Scientist: The target is 7-carboxy-7-deazaguanine synthase (QueE) from Hyperthermus butylicus: MSRSARRKTSALNTVLRVVEVFASIQGEGPFTGTYSVFVRLAGCNLRCPFCDTRYAWSLEAGKPLGVEELVEEIARYEPSLVVITGGEPLLQRHPLNSLVEGLESLGLRVQLETNGILPAPARDEQLWRVYHVVSPKDVPVRVPGAKLHPSWVDYARATGRAWFKFLVANEQHVREVAEYVAKLGIPRSRVYIMPLTPEKLDMKELLELHSRIASLAVKWRLNFSPRLHLLVQLP

The starting minibinder is: SPEDVIREIDETLAKVFELTAKALEAARRGNLEEAARYLREALELMRKAAELARRIGHEELEREIREYIELIERLIEIIREQRE

Folding the sequences together gives this model.
């Protein structure tokens, strides 16, 4: 069997339900400022009241795309980072592993965004080798049923490839995050606090919130994540 | 009390998410029948949670639970398509 025929056979029935693919800047977390291609997958296992991507909650919001075609589309952007987000991307775990394999074969760096309810990657998954930003939804604003899977802490410790990001609005929220991460044994070096922007803010209010949360990050010795794309008005 | 019911719903949803995790892991290993069994169990629990939310009149929570029921039903269909 030729290499081309083998490759087509292995990926033939691997389809992702994709809401959108676009280029922008990673605005959050450890890769803030990186030229990125975003792949937003359909479907989410949560209905967070503060979600700004509600349009991705339903699997019907996504169009079926073959993994090979998606890899080619992503590659044409020449990204420095591929950000896989959604909804909750791990709901489409099997074809997602195929996408990661395709992207890695081209030398593309991949970051996954997840709410951490589904388990961290196993050692035999392609997802094991990519970066993960985990946003638990059980603190400070608890979403019903949300619970961080304990495997994410083990994965972060074993690989150094996971970080934990929390939306906060004030110091009480930061205190709750600090207590939560201490209880779970998550090192501060892996923790980001980020401004919770509950509704449309004007630029002055957005900057004031960023300043306040950044000051709290210094006070509590946690990493600060901006929402840079909001500050520079990019998607 | 309504607070006790909400706590039961929260615990039930956490179990559903655990079953969903087991289903996706089984499917990754090629155990599609096992995956479907986990999701059918999750579906039964979600229907219980939806009924609990309805009983206490929590319309927004009930709507959210029913949307997740649709998600689980679609995951079962996707798994069945892989078996065929």
């Amino acid at each position: 069997m030729s290499r081309s025929a083998r490759r087509k056979t292995s990926a033939l029935n691997t389809v992702l339900r994709v809401v959108e693919v676009f280029a922008s800047i990673q605005g959050e977390g450890p890769f803030t400022g990186t030229y990125s291609v975003f792949v937003r997958l359909a479907g989410c296992n949560l209905r967070c009241p503060f979600c700004d991507t509600r349009y991705a909650w339903s699997l019907e919001a996504g169009k079926p795309l073959g993994v090979e075609e998606l890899v080619e589309e992503i590659a044409r952007y020449e990204p420095s980072l591929v950000v896989i987000t959604g909804g909750e991307p791990l709901l489409q775990r099997h074809p997602l592993n195929s996408l990661v394999e395709g992207l890695e074969s081209l030398g593309l760096r991949v970051q996954l965004e997840t709410n951490g309810i589904l388990p961290a990657p196993a050692r035999d998954e392609q997802l094991w080798r990519v970066y993960h930003v985990v946003s638990p939804k059980d603190v400070p604003v608890r979403v019903p049923g949300a619970k961080l899977h304990p495997s994410w802490v083990d994965y972060a410790r074993a690989t150094g490839r996971a970080w934990f990001k929390f939306l906060v609005a004030n110091e009480q929220h930061v205190r709750e995050v600090a207590e939560y991460v201490a209880k779970l044994g998550i090192p501060r070096s892996r923790v980001y606090i980020m401004p919770l922007t509950p509704e449309k803010l004007d630029m002055k209010e957005l900057l004031e919130l960023h300043s306040r949360i950044a000051s709290l990050a210094v006070k509590w010795r946690l990493n600060f994540s901006p929402r840079l794309h909001l500050l520079v008005q990019l998607p | 009390s309504p607070e006790d019911v909400i706590r039961e719903i929260d615990e039930t949803l956490a179990k559903v998410f655990e079953l969903t995790a087991k289903a996706l892991e089984a499917a990754r290993r090629g155990n599609l029948e096992e995956a479907a069994r986990y999701l059918r169990e999750a579906l039964e629990l979600m229907r219980k949670a939806a009924e609990l939310a309805r009983r206490i009149g929590h319309e927004e929570l009930e709507r959210e639970i029913r949307e997740y029921i649709e998600l689980i039903e679609r995951l079962i269909e996707i798994i069945r398509e892989q078996r065929e």

All structures and outcomes here are computed predictions, not measurements.

The first design changes binder F to W at position 17 and A to V at 21, in helix 1. F17 rests against target N45, L46, I117 and G145, and A21 against target P119. Does this damage the interface?

Colleague: No, predicted binding holds, and the starting design remains our reference. W17 keeps only target N45 and I117, while V21 adds target L118. Gains and losses may cancel.

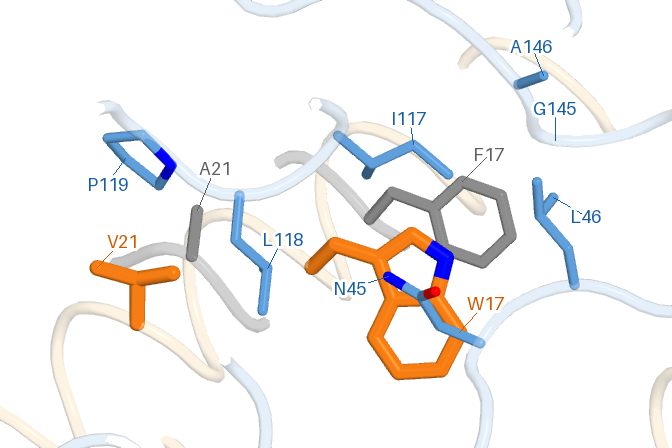
F to W at 17 and A to V at 21 near target N45, I117 and P119, with old side chains gray, new ones orange and target residues blue. Dashes in these pictures mark polar contacts in a single prediction; the text counts only contacts that most of the models share.

Scientist: Binder A14 grazes target G145, and binder R28 forms salt bridges with target D124 and E125. With A to T at 14 and R to L at 28, does it hold on differently?

Colleague: Yes, its predicted hold is far weaker, so neither edit stays. No reliable pose emerges. Leucine cannot form those salt bridges, but threonine may share the blame.

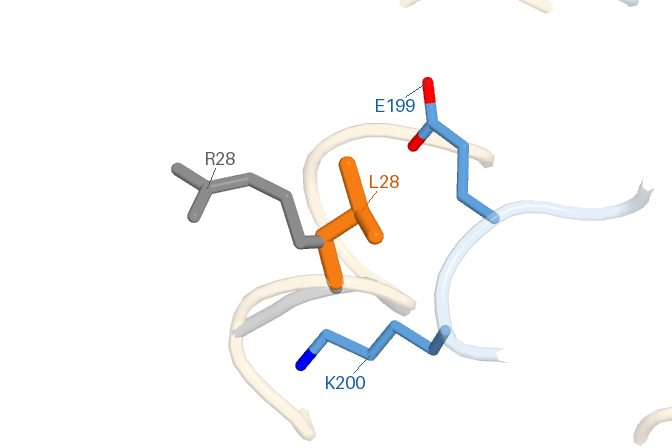
R to L at 28, with the old binder overlaid on the new pose and target E199 and K200 drawn.

Scientist: In helix 3, binder Y68 touches target N45, as binder F17 does. Do F to W at 17 and Y to W at 68 make the binder less effective?

Colleague: No, it is predicted to be far more effective and becomes the reference. W17 hydrogen-bonds to the target backbone at N45. W68 does so at C44 and lies against target N45, L46 and R47. Tryptophan's broad ring and NH donor plausibly suit this loop, though neither edit earns sole credit.

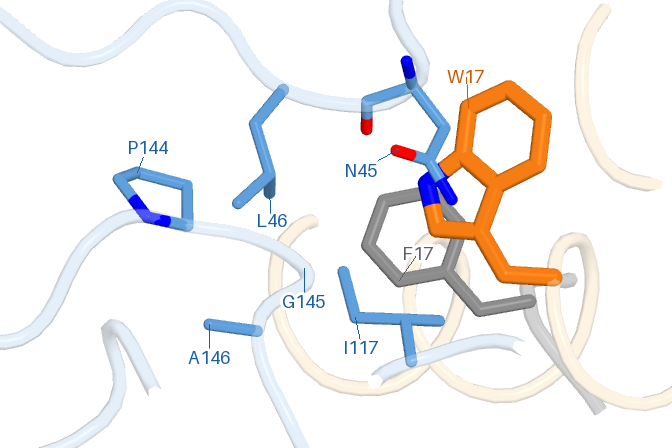
F to W at 17 among target N45, L46, I117 and G145.

Scientist: Binder L24 contacts target L118, and W68 sits on that loop. Should L to Y at 24 with W to Y at 68 enhance or reduce affinity?

Colleague: Predicted affinity probably falls, so the reference stands. Y24 meets target R93 instead of L118. Y68 keeps the loop packing and bonds to target R47's backbone, while binder W17 loses its hydrogen bond. Tyrosine may fit leucine's hydrophobic spot poorly.

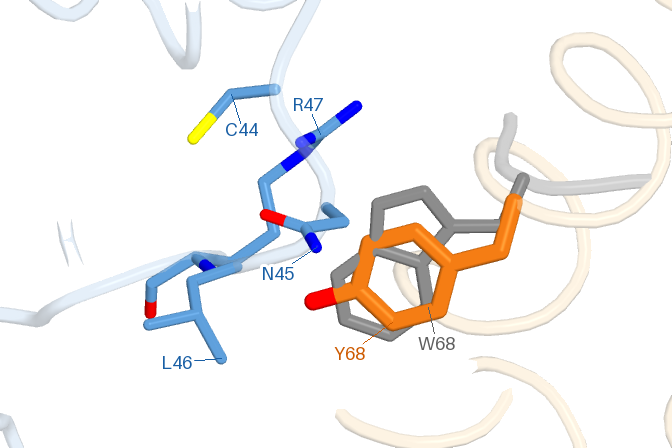
W to Y at 68 beside target C44, N45, L46 and R47.

Scientist: Binder L13 lies against target P144 and G145. Does L to M at 13, with the same W to Y at 68, harm the interface?

Colleague: No, predicted binding benefits slightly, making this the reference. M13 only brushes target G145, the loop contacts change as before, and binder L24 gains target L91. Tyrosine seems acceptable at 68, which casts suspicion on Y24 in the previous design.

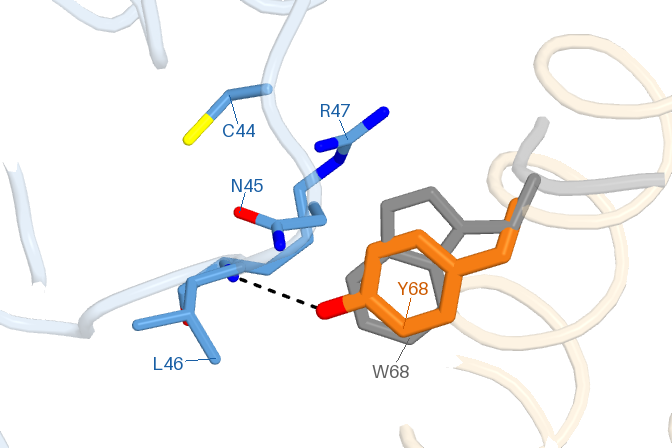
W to Y at 68 against the target loop from C44 to R47.

Scientist: Binder R28 now pairs with target D124 and touches E125, while binder I78 skims target R17 and L59. Do R to Y at 28 and I to W at 78 change its grip?

Colleague: Yes, the modelled grip is much weaker, and both are dropped. Y28 meets target H94, N97 and E125, and W78 meets target N13. Aromatic packing may not make up for the lost salt bridge, although the edits aren't separated.

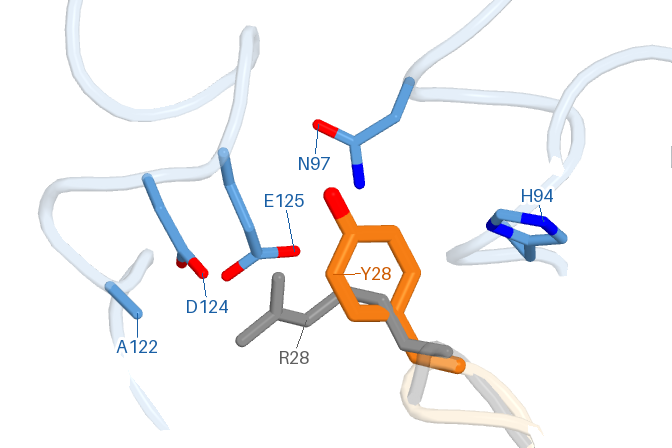
R to Y at 28 near target H94, N97, D124 and E125.

Scientist: Binder M13 brushes target G145, and binder L75 rests on target L59. Do M to L at 13 and L to F at 75 make binding less effective?

Colleague: No, slightly more effective in the prediction, so this is the new reference. L13 regains target P144, F75 contacts target L91, and binder W17 recovers its hydrogen bond. The restored loop contacts may account for the gain.

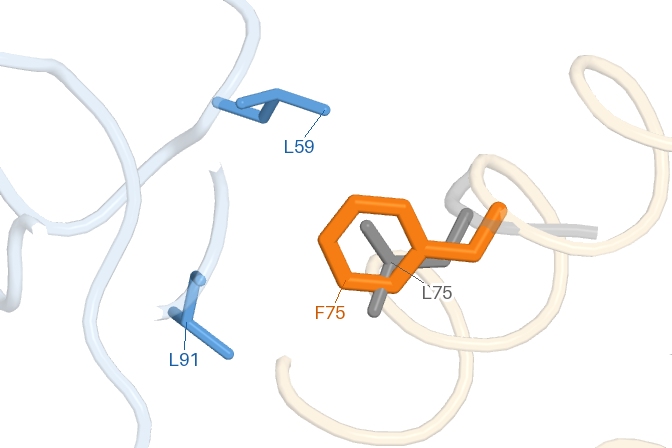
L to F at 75 beside target L59 and L91.

Scientist: Binder L71 sits against target L59 and L91, and binder F75 against the latter. What is expected of affinity with L to F at 71 and F to L at 75?

Colleague: A large reduction is expected, so we keep the reference. F71 reaches the same leucines, but L75 has no stable contact, the binder shifts, and its L13 loses target P144. The ring at 71 may be too bulky.

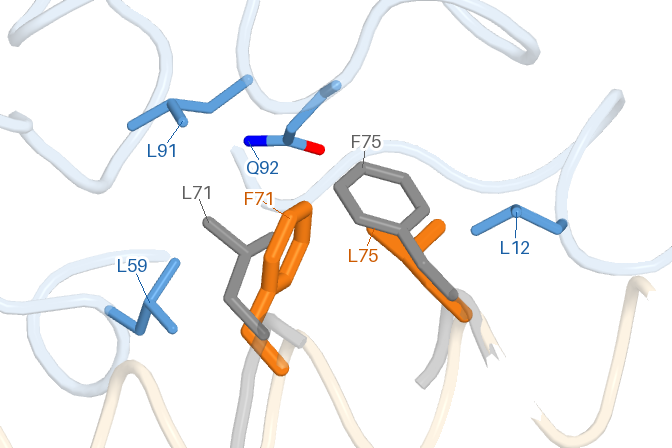
L to F at 71 and F to L at 75 near target L59 and L91, with the old binder overlaid on the new pose.

Scientist: Binder F75 touches target L91, while binder E81 has no lasting partner. Do F to L at 75 and E to L at 81 damage the interface?

Colleague: No, binding is predicted to hold, and the reference is unchanged. L75 only grazes target L59 and L91, while L81 finds target L12. Losing the ring at 75 seems tolerable, pointing to F71 as the earlier problem.

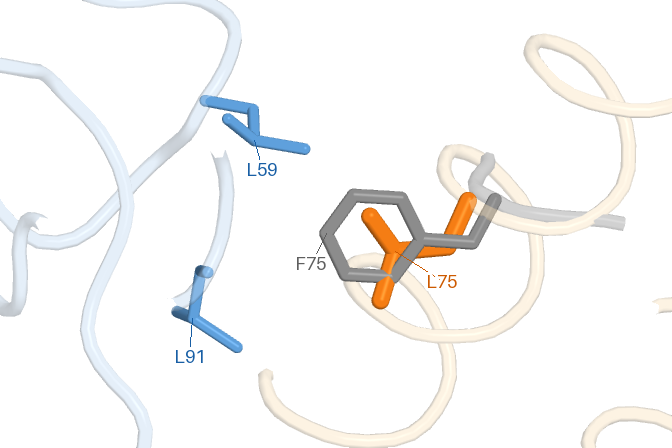
F to L at 75 with target L59 and L91.

Scientist: Binder R74 touches target L59 and pairs with E60, but lies near the target's positive R17. With R to M at 74 and F to L at 75, does the hold differ?

Colleague: Not really; the computed hold is about the same, and the reference stays. M74 lies against target L59 and E60, and L75 against target L59. Relieving the repulsion may offset losing the salt bridge.

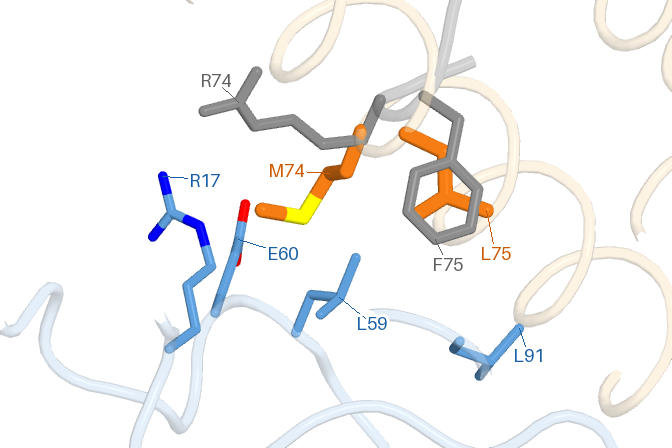
R to M at 74 and F to L at 75 near target R17, L59, E60 and L91.

Scientist: Binder Y68 covers target N45 to R47, binder Q82 touches target L12, and binder R83 has no regular contact. Do Y to H at 68, Q to D at 82 and R to E at 83 make it less effective?

Colleague: Yes, far less by prediction, so none is kept. The pose is too uncertain to read contacts from. Histidine may cover the loop poorly, or the added negative charge may be unfavorable.

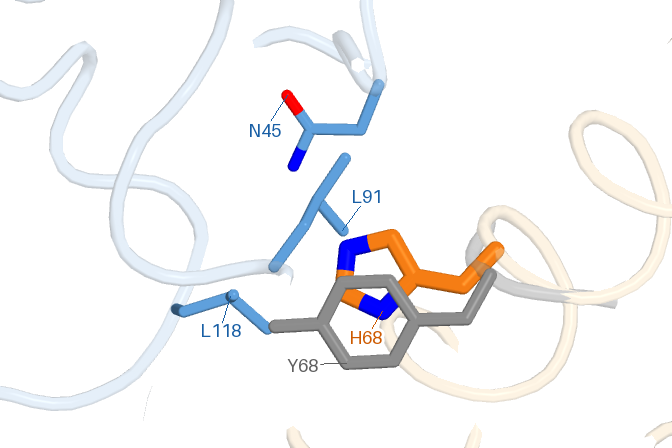
Y to H at 68, with the old binder overlaid on the new pose and target N45, L91 and L118 drawn.

Scientist: Binder A27 and A36 make no consistent target contact, while F75 meets target L91. Should A to E at both 27 and 36, with F to L at 75, enhance or reduce affinity?

Colleague: It is expected to enhance it, and this becomes the reference. E27 rests against target H94, E36 in helix 2 finds no partner, and L75 makes only light contact. Binder L24 regains target L91, and binder R28 adds a salt bridge to target E125. E27 may help seat this end of helix 1, though its effect isn't isolated.

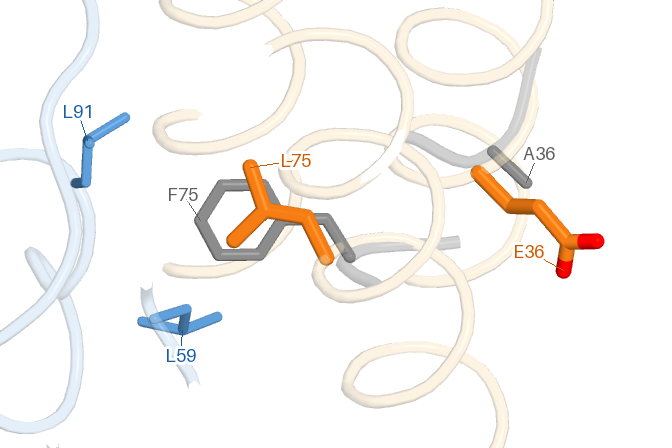
F to L at 75 and A to E at 36, with target L59 and L91 drawn.

Scientist: Binder T20 skims target L91, E27 touches target H94, and E36 is free. Does T to I at 20, with E to A at 27 and 36, hurt the interface?

Colleague: Yes, predicted binding suffers, so the reference stands. I20 only brushes target L91 and L118, neither alanine engages the target, and binder L24 loses target L91. That fits a useful role for E27, although I20 could contribute to the drop.

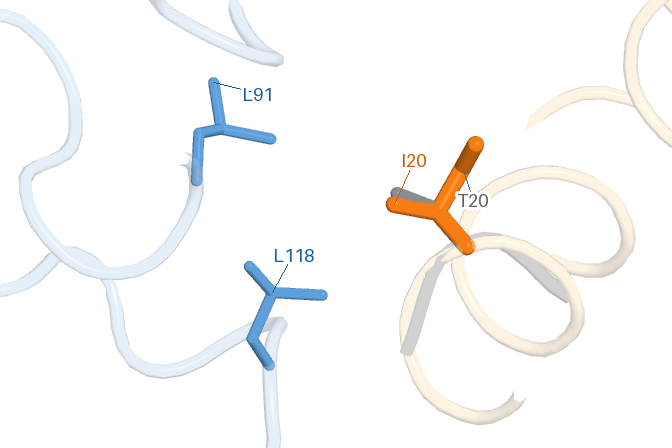
T to I at 20 near target L91 and L118.

Scientist: Binder Q82 lightly touches target L12. If Q to L at 82 accompanies E to A at 27 and 36, does the binder hold on differently?

Colleague: Yes, its predicted hold is far weaker, and the edits are discarded. L82 settles against target L12, but the contact with target H94 and the salt bridge to target E125 disappear. Removing the glutamates again looks costly, though the contacts don't explain why this drop is larger.

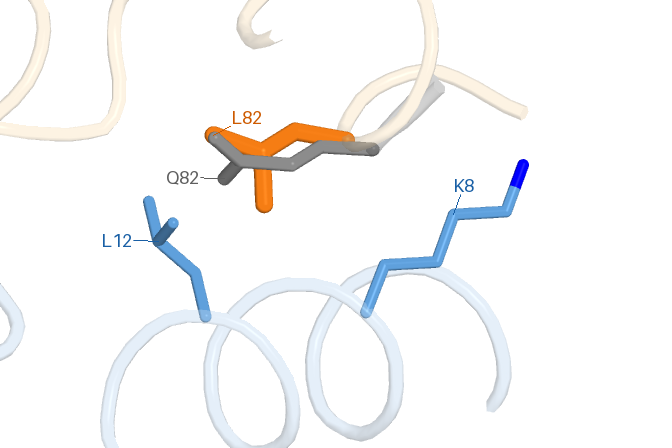
Q to L at 82 near target K8 and L12.

Scientist: Which design is best overall?

Colleague: The current reference, predicted to bind far better than the start. It carries F to W at 17 and A to E at 27 and 36: SPEDVIREIDETLAKVWELTAKALEAERRGNLEEAERYLREALELMRKAAELARRIGHEELEREIREYIELIERLIEIIREQRE

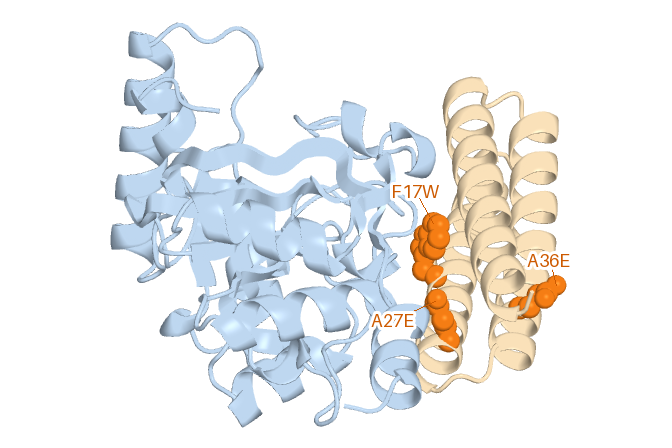
The final complex, with the target pale blue, the binder pale orange and side chains that differ from the start as orange spheres.

Scientist: What does this target want from a binder?

Colleague: The predictions favor large aromatics that can hydrogen-bond at binder positions 17 and 68, against the target loop around N45. They favor leucines at 13, 24 and 71 for the hydrophobic surfaces of target P144, L118, L91 and L59. Charges surround that core: binder D10 pairs with target R142, binder E67 with target R47, and binder R28 with target D124 and E125. Glutamates at 27 and 36 are favored together, though only E27 touches the target.

Binder positions 74 and 75 appear more forgiving. The predictions argue against uncharged replacements at 28, aromatic rings at 71 and probably 24, and histidine at 68 combined with an acidic tail, though each warning comes from edits made together.